Mutating a minibinder against PhnG

The target is bacterial alpha-D-ribose 1-methylphosphonate 5-triphosphate synthase subunit PhnG: MAKDAVEEDRGSPDRRGWMSLLAKAPASEVTRLWAAVLPALDGEPEFAWLRSPEIGGVMLRGRAGGTGTAFNLGEMTVTRCALRLVSGEVGHAVVQGRARDKARIAALVDALMQGDRADLLRAVLLTPLREGMAARAAGRAARAEQTKVDFFTMVRGED

The starting binder has 85 residues: SEDVLEEFKKKYPDAEKFTFPAIDVDQEDPIEFRVILPDGSKLQLLIVKKNGDLVVYVPQPPSGLSRKEKKEIAKEVLRFLFGNQ

Predicted complex (target, then binder):
């Protein structure tokens, strides 16, 4: 009987990658793709909250010095949670905005990625999320080249 | 979603709107961001994506800011959040 389960490194490059993707991806896409994976999971996995979804803030610090900027510090609204699957894996999420459902889904995905369902989550959810972000970036680059509009353009009558 | 914006407008009816083209910015969900001004006061902003643009709503703080100052804050917030621009 194998007794030496290696604890997953919470800072691993792969895990940081999907956590960052889930934090930033549009809430509508996360929800849609979660619904798409649920049949293969036979519904939402059973879990217990370690930290129930909570609205909070993340303090972000700007680069010190160099400009007469209006601020060097700000706070972004986020939703945090943590949960443990009945199978034992722990999932964490910090997602942008007031998004309790997105945070729950992100934490469930994080937990499942540490178990035997990782290939399923990658194929049905994470890869499509990543591809959708890349497609939107490519579409924006194509429009920018066509219009030749500078980022942060000041336009008269913007109101 | 639209309800985030409507709640914000109800709380800050005097918020000024500034629109910026959002080329190469992949942001779809609203961002609520609070600026800590040099005097220690806080200014709550809302950033939304509309029709390929980023729209920043900037309330009037009790200390008062000109439209030009609010626009400059909005620009600096976008640079802070999205980098190099």
């Amino acid at each position: 009987m194998a007794k030496d389960a290696v604890e997953e490194d919470r800072g691993s490059p792969d895990r940081r990658g999907w956590m960052s993707l889930l934090a930033k991806a549009p809430a509508s896409e996360v929800t849609r793709l979660w619904a798409a994976v649920l049949p293969a999971l036979d519904g939402e996995p059973e879990f217990a909250w370690l930290r129930s979804p909570e609205i909070g803030g993340v303090m972000l610090r700007g680069r010190a010095g160099g400009t007469g900027t209006a601020f060097n510090l700000g706070e972004m609204t986020v939703t945090r949670c943590a949960l443990r699957l009945v199978s034992g894996e722990v999932g964490h999420a910090v997602v942008q905005g007031r998004a309790r459902d997105k945070a729950r889904i992100a934490a469930l995905v994080d937990a499942l990625m540490q178990g035997d369902r990782a290939d399923l989550l990658r194929a049905v959810l994470l890869t499509p999320l990543r591809e959708g972000m890349a497609a939107r970036a490519a579409g924006r680059a194509a429009r920018a080249e066509q219009t030749k509009v500078d980022f942060f353009t000041m336009v008269r009558g913007e109101d | 979603s639209e309800d985030v914006l409507e709640e914000f407008k109800k709380k800050y009816p005097d918020a000024e709107k500034f629109t910026f083209p959002a080329i190469d910015v992949d942001q779809e969900d609203p961002i609520e961001f609070r600026v800590i001004l040099p005097d220690g006061s806080k200014l709550q902003l809302l950033i939304v994506k509309k029709n390929g643009d980023l729209v920043v709503y900037v309330p009037q703080p009790p200390s008062g800011l000109s439209r030009k100052e609010k626009k400059e804050i909005a620009k600096e917030v976008l640079r802070f959040l999205f980098g190099n621009q």

The site centres on an exposed strand edge. Binder Glu32, Arg34 and Ile36, in strand 2, pair their backbones with target Thr77, Glu75 and Leu73. On one side, binder helix 2 rests against target Phe71. On the other, the binder loop preceding strand 2 reaches target Pro26, Ala27, Arg136 and Arg140.

All structures and binding effects here are computed, not measured. Each step mutates the template, meaning the best binder so far, and is compared with it.

Step 1 combines Lys49Asp and Leu78Asp. Lys49, in strand 3, lies near the like charge of target Arg140, while Leu78, in helix 2, has no stable target contact. Predicted affinity is far lower. No reliable bound arrangement emerges. An aspartate should suit a nearby arginine, so the likelier problem is a charge disrupting the packing of helix 2, though the mutations are not separated.

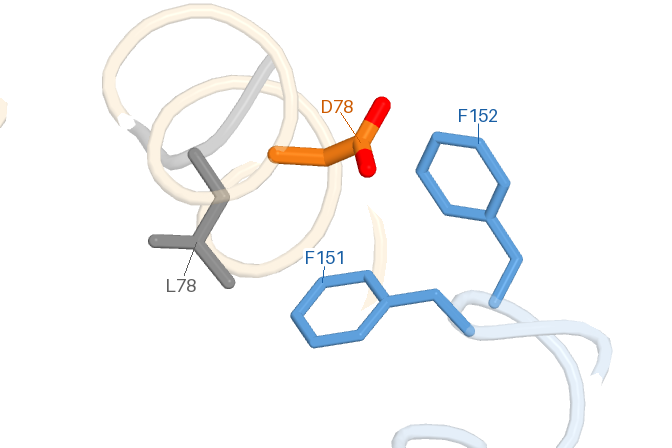
Leu78Asp near target Phe151 and Phe152, with the old side chain gray, the new one orange and target residues blue. In every panel, a dashed line is a polar contact in that particular model; some don't hold up in repeat predictions, and the text doesn't count them.

Step 2 makes Pro21Phe and Ile36Leu. Pro21, in strand 1, grazes target Phe152, and Ile36 lies against target Leu73. The variant is a poorer predicted binder. The binder shifts, Phe21 only brushes target Val149, Asp150 and Met154, and Leu36 keeps the backbone bond without the packing. A beta-branched isoleucine may fit this strand better.

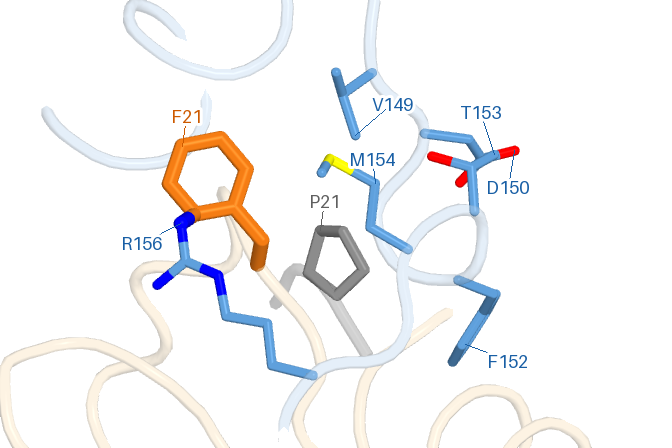
Pro21Phe beside target Val149, Asp150, Phe152 and Met154.

Step 3 tries Arg34Ile and Ile36Ala. Besides their backbone pairing, Arg34 forms a salt bridge with target Glu75 and Ile36 covers target Leu73. The design comes out far behind in the prediction. Ile34 retains only its backbone bond, and Ala36 loses both interactions with target Leu73 as the binder moves. The strand pairing probably depends on support from side chains.

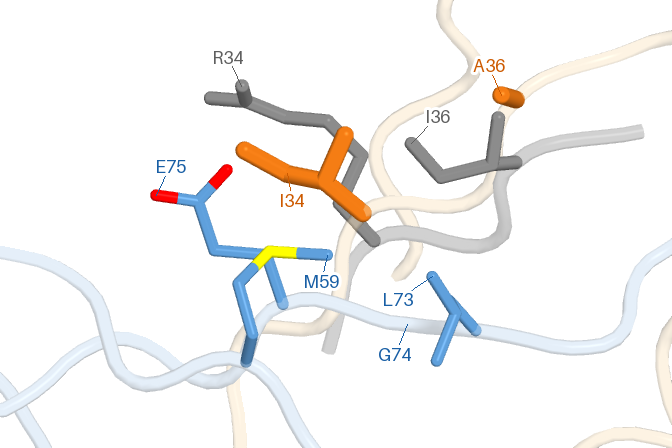
Arg34Ile and Ile36Ala opposite target Met59, Leu73, Gly74 and Glu75.

Step 4 pairs Val4Leu with Phe80Leu. Val4, in helix 1, makes no lasting target contact, whereas Phe80, in helix 2, sits on target Leu60, Arg61, Gly62 and Phe71. Predicted affinity is higher, and this becomes the template. Leu80 keeps all those partners except target Leu60, which binder Phe33 now reaches. The smaller side chain may let the binder settle differently, although Leu4 could also contribute.

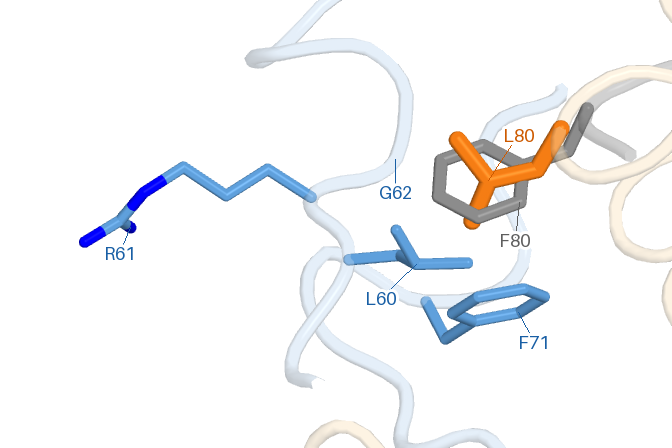
Phe80Leu with target Leu60, Arg61, Gly62 and Phe71.

Step 5 introduces Gln27Met and Arg34Lys. Gln27, in the loop, hydrogen-bonds to target Gln96, and Arg34 bridges to target Glu75. Together the mutations are predicted to diminish binding. Met27 finds no regular partner, Lys34 holds only the backbone bond, and binder Asp29 stops packing against target Pro26. Giving up polar interactions without replacement plausibly accounts for the decline.

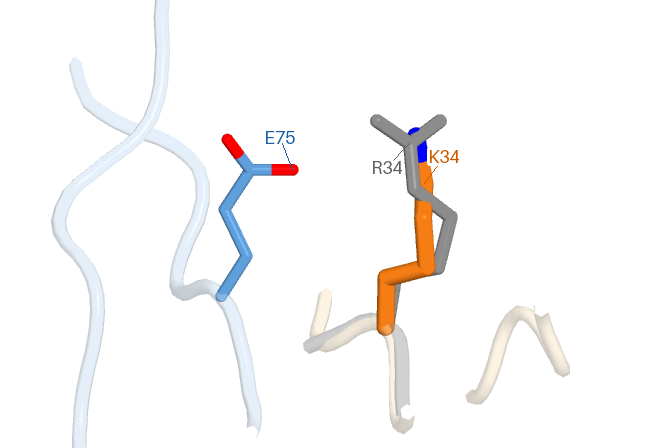
Arg34Lys across from target Glu75.

Step 6 makes Glu32Leu and Ile73Lys. Glu32 forms a salt bridge with target Arg98, and Ile73, in helix 2, leans on target Phe71. The pair is expected to reduce affinity sharply. The binder can no longer be placed with confidence. Leucine cannot complement the arginine, and lysine brings charge into a hydrophobic contact, so either could be responsible.

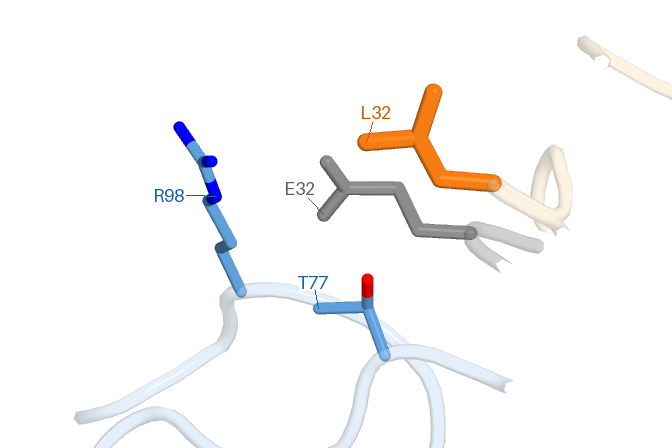
Glu32Leu near target Thr77 and Arg98.

Step 7 joins Gln27Met with Lys50Glu. Gln27 bonds to target Gln96, while Lys50, in strand 3, has no consistent target partner. Predicted affinity is about the same, and the template stays. Neither new residue engages the target, but binder Glu28 now meets target Arg136 and binder Leu81 meets target Met76. These gains may offset the lost hydrogen bond.

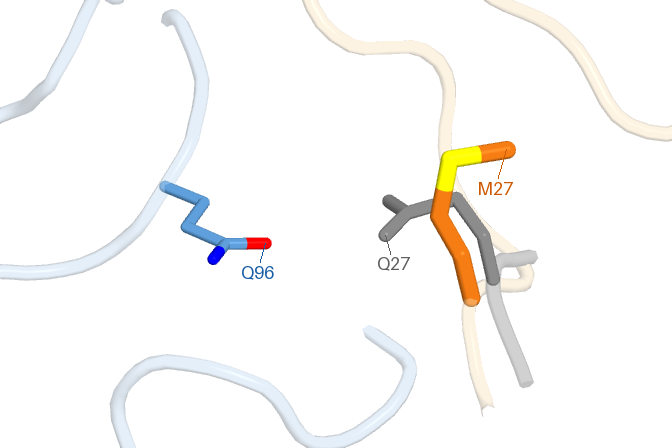
Gln27Met beside target Gln96.

Step 8 brings together Phe8His, Arg34Lys, Lys49Val and Lys68Glu. Arg34 pairs with target Glu75, while Phe8 in helix 1, Lys49 in strand 3 and Lys68 in helix 2 have no persistent target contact in this template. The result is a better predicted binder, and all four are carried forward. Lys34 keeps the salt bridge this time, and Val49 skims target Arg140. In the loop, binder Ile23, Val25 and Asp26 gain contacts with target Ala144, Arg140 and Met133, respectively. A less positive binder may suit this arginine-rich surface, but no single mutation can be credited.

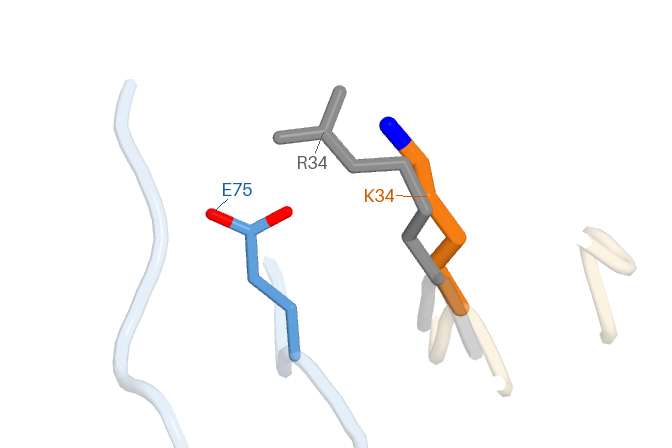
Arg34Lys facing target Glu75.

Step 9 tests Asp29Glu and Glu32Asn. Asp29 touches target Pro26 and hydrogen-bonds to the backbone of target Ala27, and Glu32 bridges to target Arg98. Predicted affinity is much lower. Glu29 preserves the aspartate's contacts, but Asn32 keeps only its backbone bond to target Thr77. Binder Glu7 also loses its bridge to target Arg98, which suggests that leaving this arginine without acidic partners is costly.

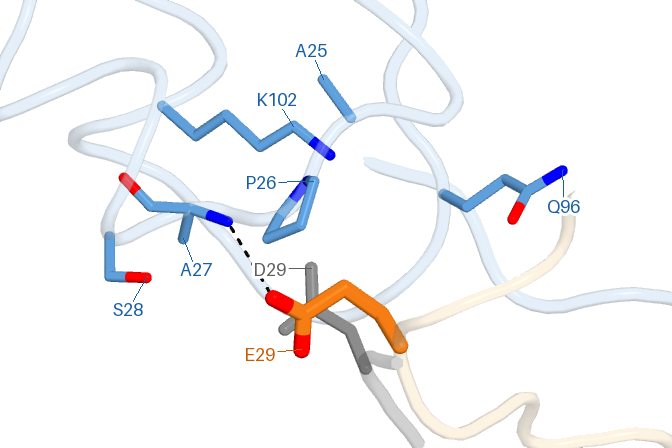
Asp29Glu near target Pro26, Ala27, Gln96 and Lys102.

Step 10 combines Asp26Thr, Gln27Met, Glu76Asp and Leu81Val. In the loop, Asp26 bridges to target Arg136 and Arg140, and Gln27 bonds to target Gln96. In helix 2, Glu76 rests on target Phe71, and Leu81 grazes target Leu60 and Met76. The variant comes out behind in the prediction. Asp76 still meets target Phe71 and Val81 packs against target Met76, but Thr26 retains only target Met133 and Met27 drops the hydrogen bond. The loop's lost polar contacts seem the likelier cause.

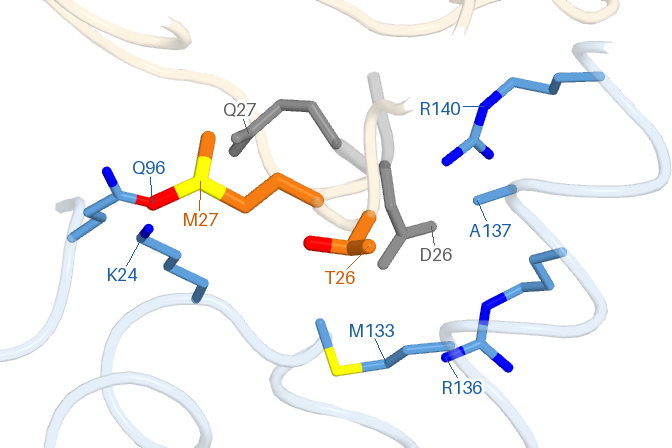
Asp26Thr and Gln27Met among target Lys24, Gln96, Met133, Arg136 and Arg140.

Step 11 makes Phe33Asn and Gly52Ala. Phe33 spreads from strand 2 over target Leu60, Phe71, Gly74, Glu75 and Met76, while loop residue Gly52 lightly touches target Arg140 and Arg143. This is a far poorer predicted binder. Ala52 settles against target Arg143, but Asn33 hardly reaches the ring's old partners, the binder moves, and its Asp26 loses its salt bridges. A small polar amide probably cannot fill this largely hydrophobic patch.

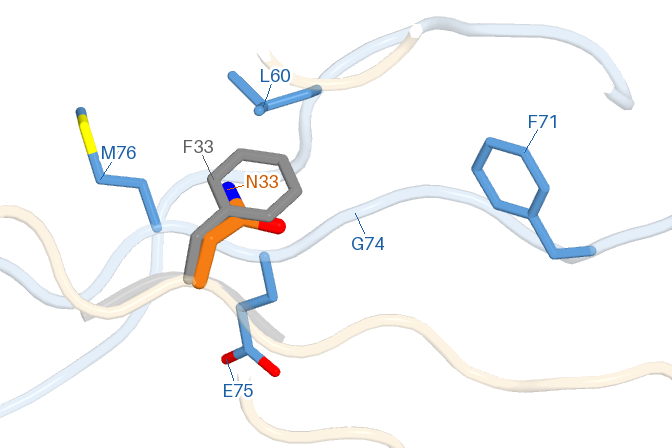
Phe33Asn with target Leu60, Phe71, Gly74, Glu75 and Met76.

Step 12 tries Leu4Ala and Val25Leu. Leu4 brushes target Arg98, and the backbone of Val25 bonds to target Arg140. The design comes out about level in the prediction and is not kept. Leu25 preserves the bond, as might be expected of a main-chain contact, and Ala4 has no target partner. Binder Glu7 loses its bridge to target Arg98 while binder Glu32 gains packing there, perhaps in compensation.

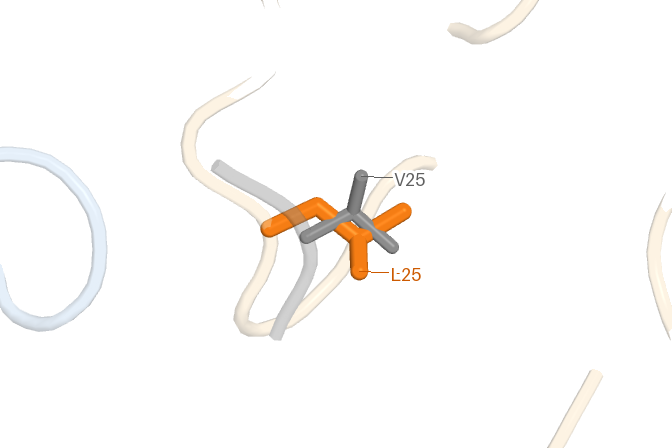
Val25Leu, with no target residue near enough to draw.

Step 13 changes the loop with Ala22Ser and Ile23Ala. Ala22 just reaches target Arg140, and Ile23 lies against target Ala144. Predicted binding is essentially unchanged, so the template stands. Ser22 behaves like the alanine, and Ala23 exchanges the packing for a backbone hydrogen bond to target Arg140. This stretch appears tolerant of small side chains.

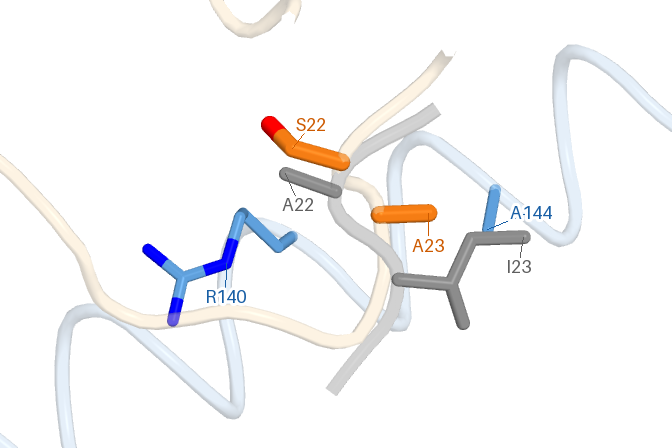
Ile23Ala and Ala22Ser near target Arg140 and Ala144.

Step 14 pairs Glu2Asp with Gln27Met. Glu2, in helix 1, has no sustained target contact, and Gln27 bonds to target Gln96. The mutations are predicted to boost binding, and both enter the template. Asp2 stays unengaged, but Met27 now nestles against target Lys24, Met76 and Gln96. Binder Asp26 moves its salt bridging from target Arg136 and Arg140 to target Lys24, while binder Glu28 picks up target Arg140. Methionine finds no such seat in steps 5, 7 and 10, so any benefit probably depends on the surrounding sequence and this loop arrangement.

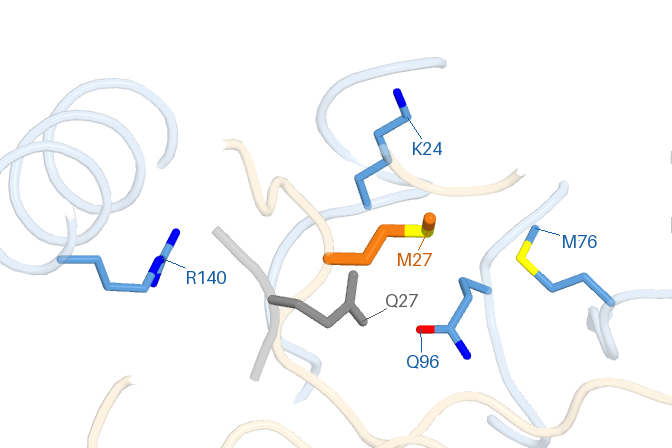
Gln27Met among target Lys24, Met76, Gln96 and Arg140.

Step 15 alters helix 2 with Glu76Gln and Leu81Trp. Glu76 bonds to the backbone of target Arg63 and touches target Phe71, and Leu81 skims target Leu60 and Met76. Predicted affinity falls steeply. Gln76 rests on target Gly65 and Phe71 without the hydrogen bond, and Trp81 makes only glancing contacts. The binder shifts and its Met27 leaves target Lys24 and Met76, possibly displaced by the bulky indole.

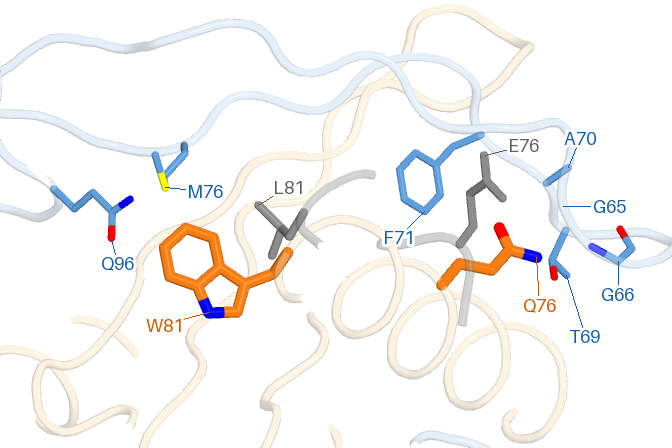
Glu76Gln and Leu81Trp with target Gly65, Phe71, Met76 and Gln96.

Step 16 makes Asp26Tyr, Met27Gln, Asp29Tyr and Pro30His in the loop. Asp26 and Met27 share target Lys24, Asp29 holds target Pro26 and Ala27, and the Pro30 backbone bonds to target Gln96. The set is expected to reduce affinity greatly. In the repositioned binder, Tyr26 meets target Pro26, Tyr29 grazes target Gln96, and Gln27 and His30 have no steady partners. Removing both acids and the rigid proline probably undoes the loop's shape and charge match.

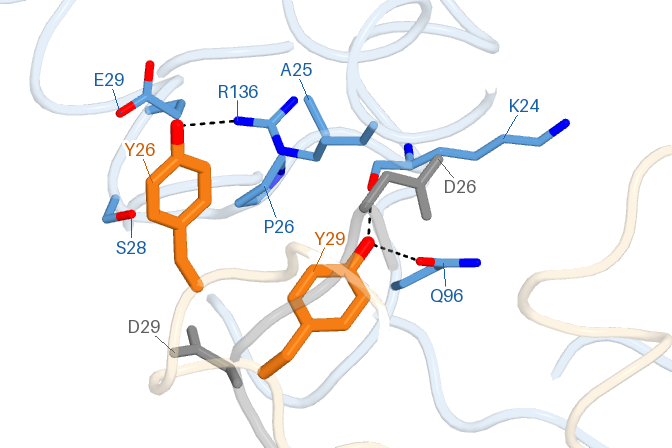
Asp26Tyr and Asp29Tyr near target Lys24, Pro26, Gln96 and Arg136, with the old binder superimposed on the new pose.

Step 17 tests Asp29His and Phe33Met. Asp29 bonds to the backbone of target Ala27, and Phe33 covers the patch around target Leu60, Phe71 and Met76. The variant finishes far behind in the prediction. His29 loses the bond, Met33 reaches only target Leu60 and Gly74, and binder Met27 is unseated as the complex rearranges. Hydrophobicity alone may not replace the flat ring, though the lost loop anchor could matter as much.

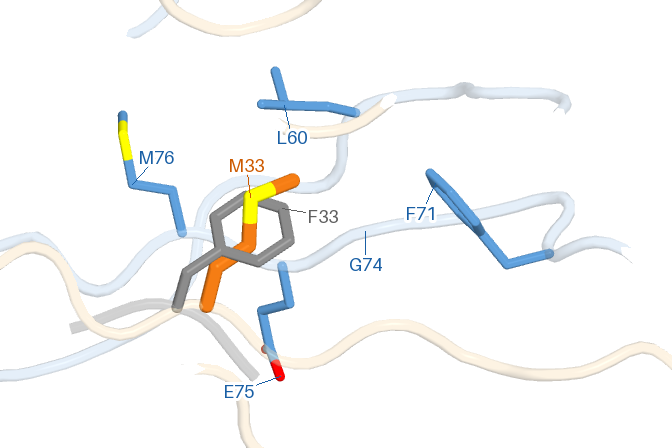
Phe33Met against target Leu60, Phe71, Gly74, Glu75 and Met76.

Step 18 combines Pro30Lys and Leu80Trp. Pro30 has its backbone bond to target Gln96, and Leu80 sits on target Leu60, Arg61, Gly62 and Phe71. The result is a much poorer predicted binder. Lys30 disengages, Trp80 keeps only target Leu60, and the shifted binder releases target Lys24 despite gaining contacts elsewhere. Tryptophan may be too large here, and lysine may loosen the loop while adding charge near a positive surface.

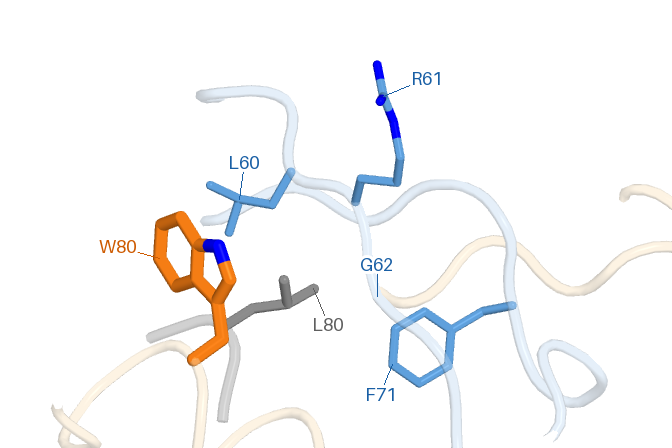
Leu80Trp beside target Leu60, Arg61, Gly62 and Phe71.

The best design is the template from step 14, a far better predicted binder than the start, with a confidently modelled interface. It carries Glu2Asp, Val4Leu, Phe8His, Gln27Met, Arg34Lys, Lys49Val, Lys68Glu and Phe80Leu.

Its sequence is: SDDLLEEHKKKYPDAEKFTFPAIDVDMEDPIEFKVILPDGSKLQLLIVVKNGDLVVYVPQPPSGLSREEKKEIAKEVLRLLFGNQ

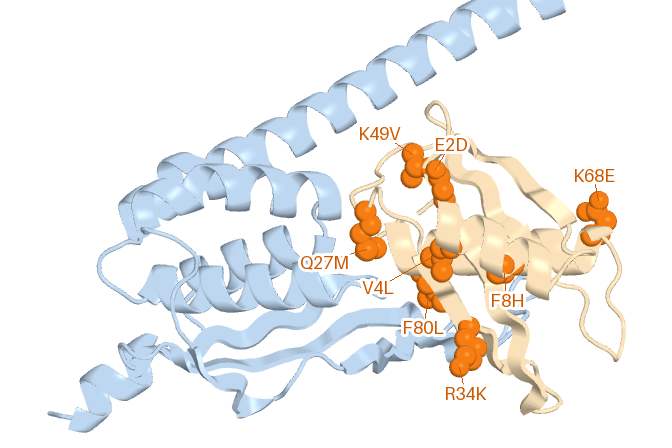
The whole final complex, with the target pale blue, the binder pale orange and side chains that differ from the start as orange spheres.

The predictions favor a binder strand paired along target Leu73 to Thr77, with side chains matched to their neighbours. That means an acid at binder position 32 for target Arg98, phenylalanine at 33 for the hydrophobic patch, lysine or arginine at 34 for target Glu75, and isoleucine at 36 for target Leu73. Around target Phe71, they favor nonpolar binder residues Val35, Ile73, Val77 and Leu80, with binder Glu76 bonding to the backbone of target Arg63.

In the binder loop, the predictions favor acids at 26 and 28 for target Lys24, Arg136 and Arg140, aspartate at 29 for the backbone of target Ala27, and proline at 30. Methionine suits binder position 27 when it can reach target Lys24 and Met76, and binder positions 22, 23 and 25 appear more forgiving. Because the mutations come in groups, these individual preferences remain inferences. The changes to avoid appear to be removing the interface acids, shrinking binder positions 33 or 36, placing tryptophan at 80 or 81, and putting charge into the hydrophobic positions of helix 2.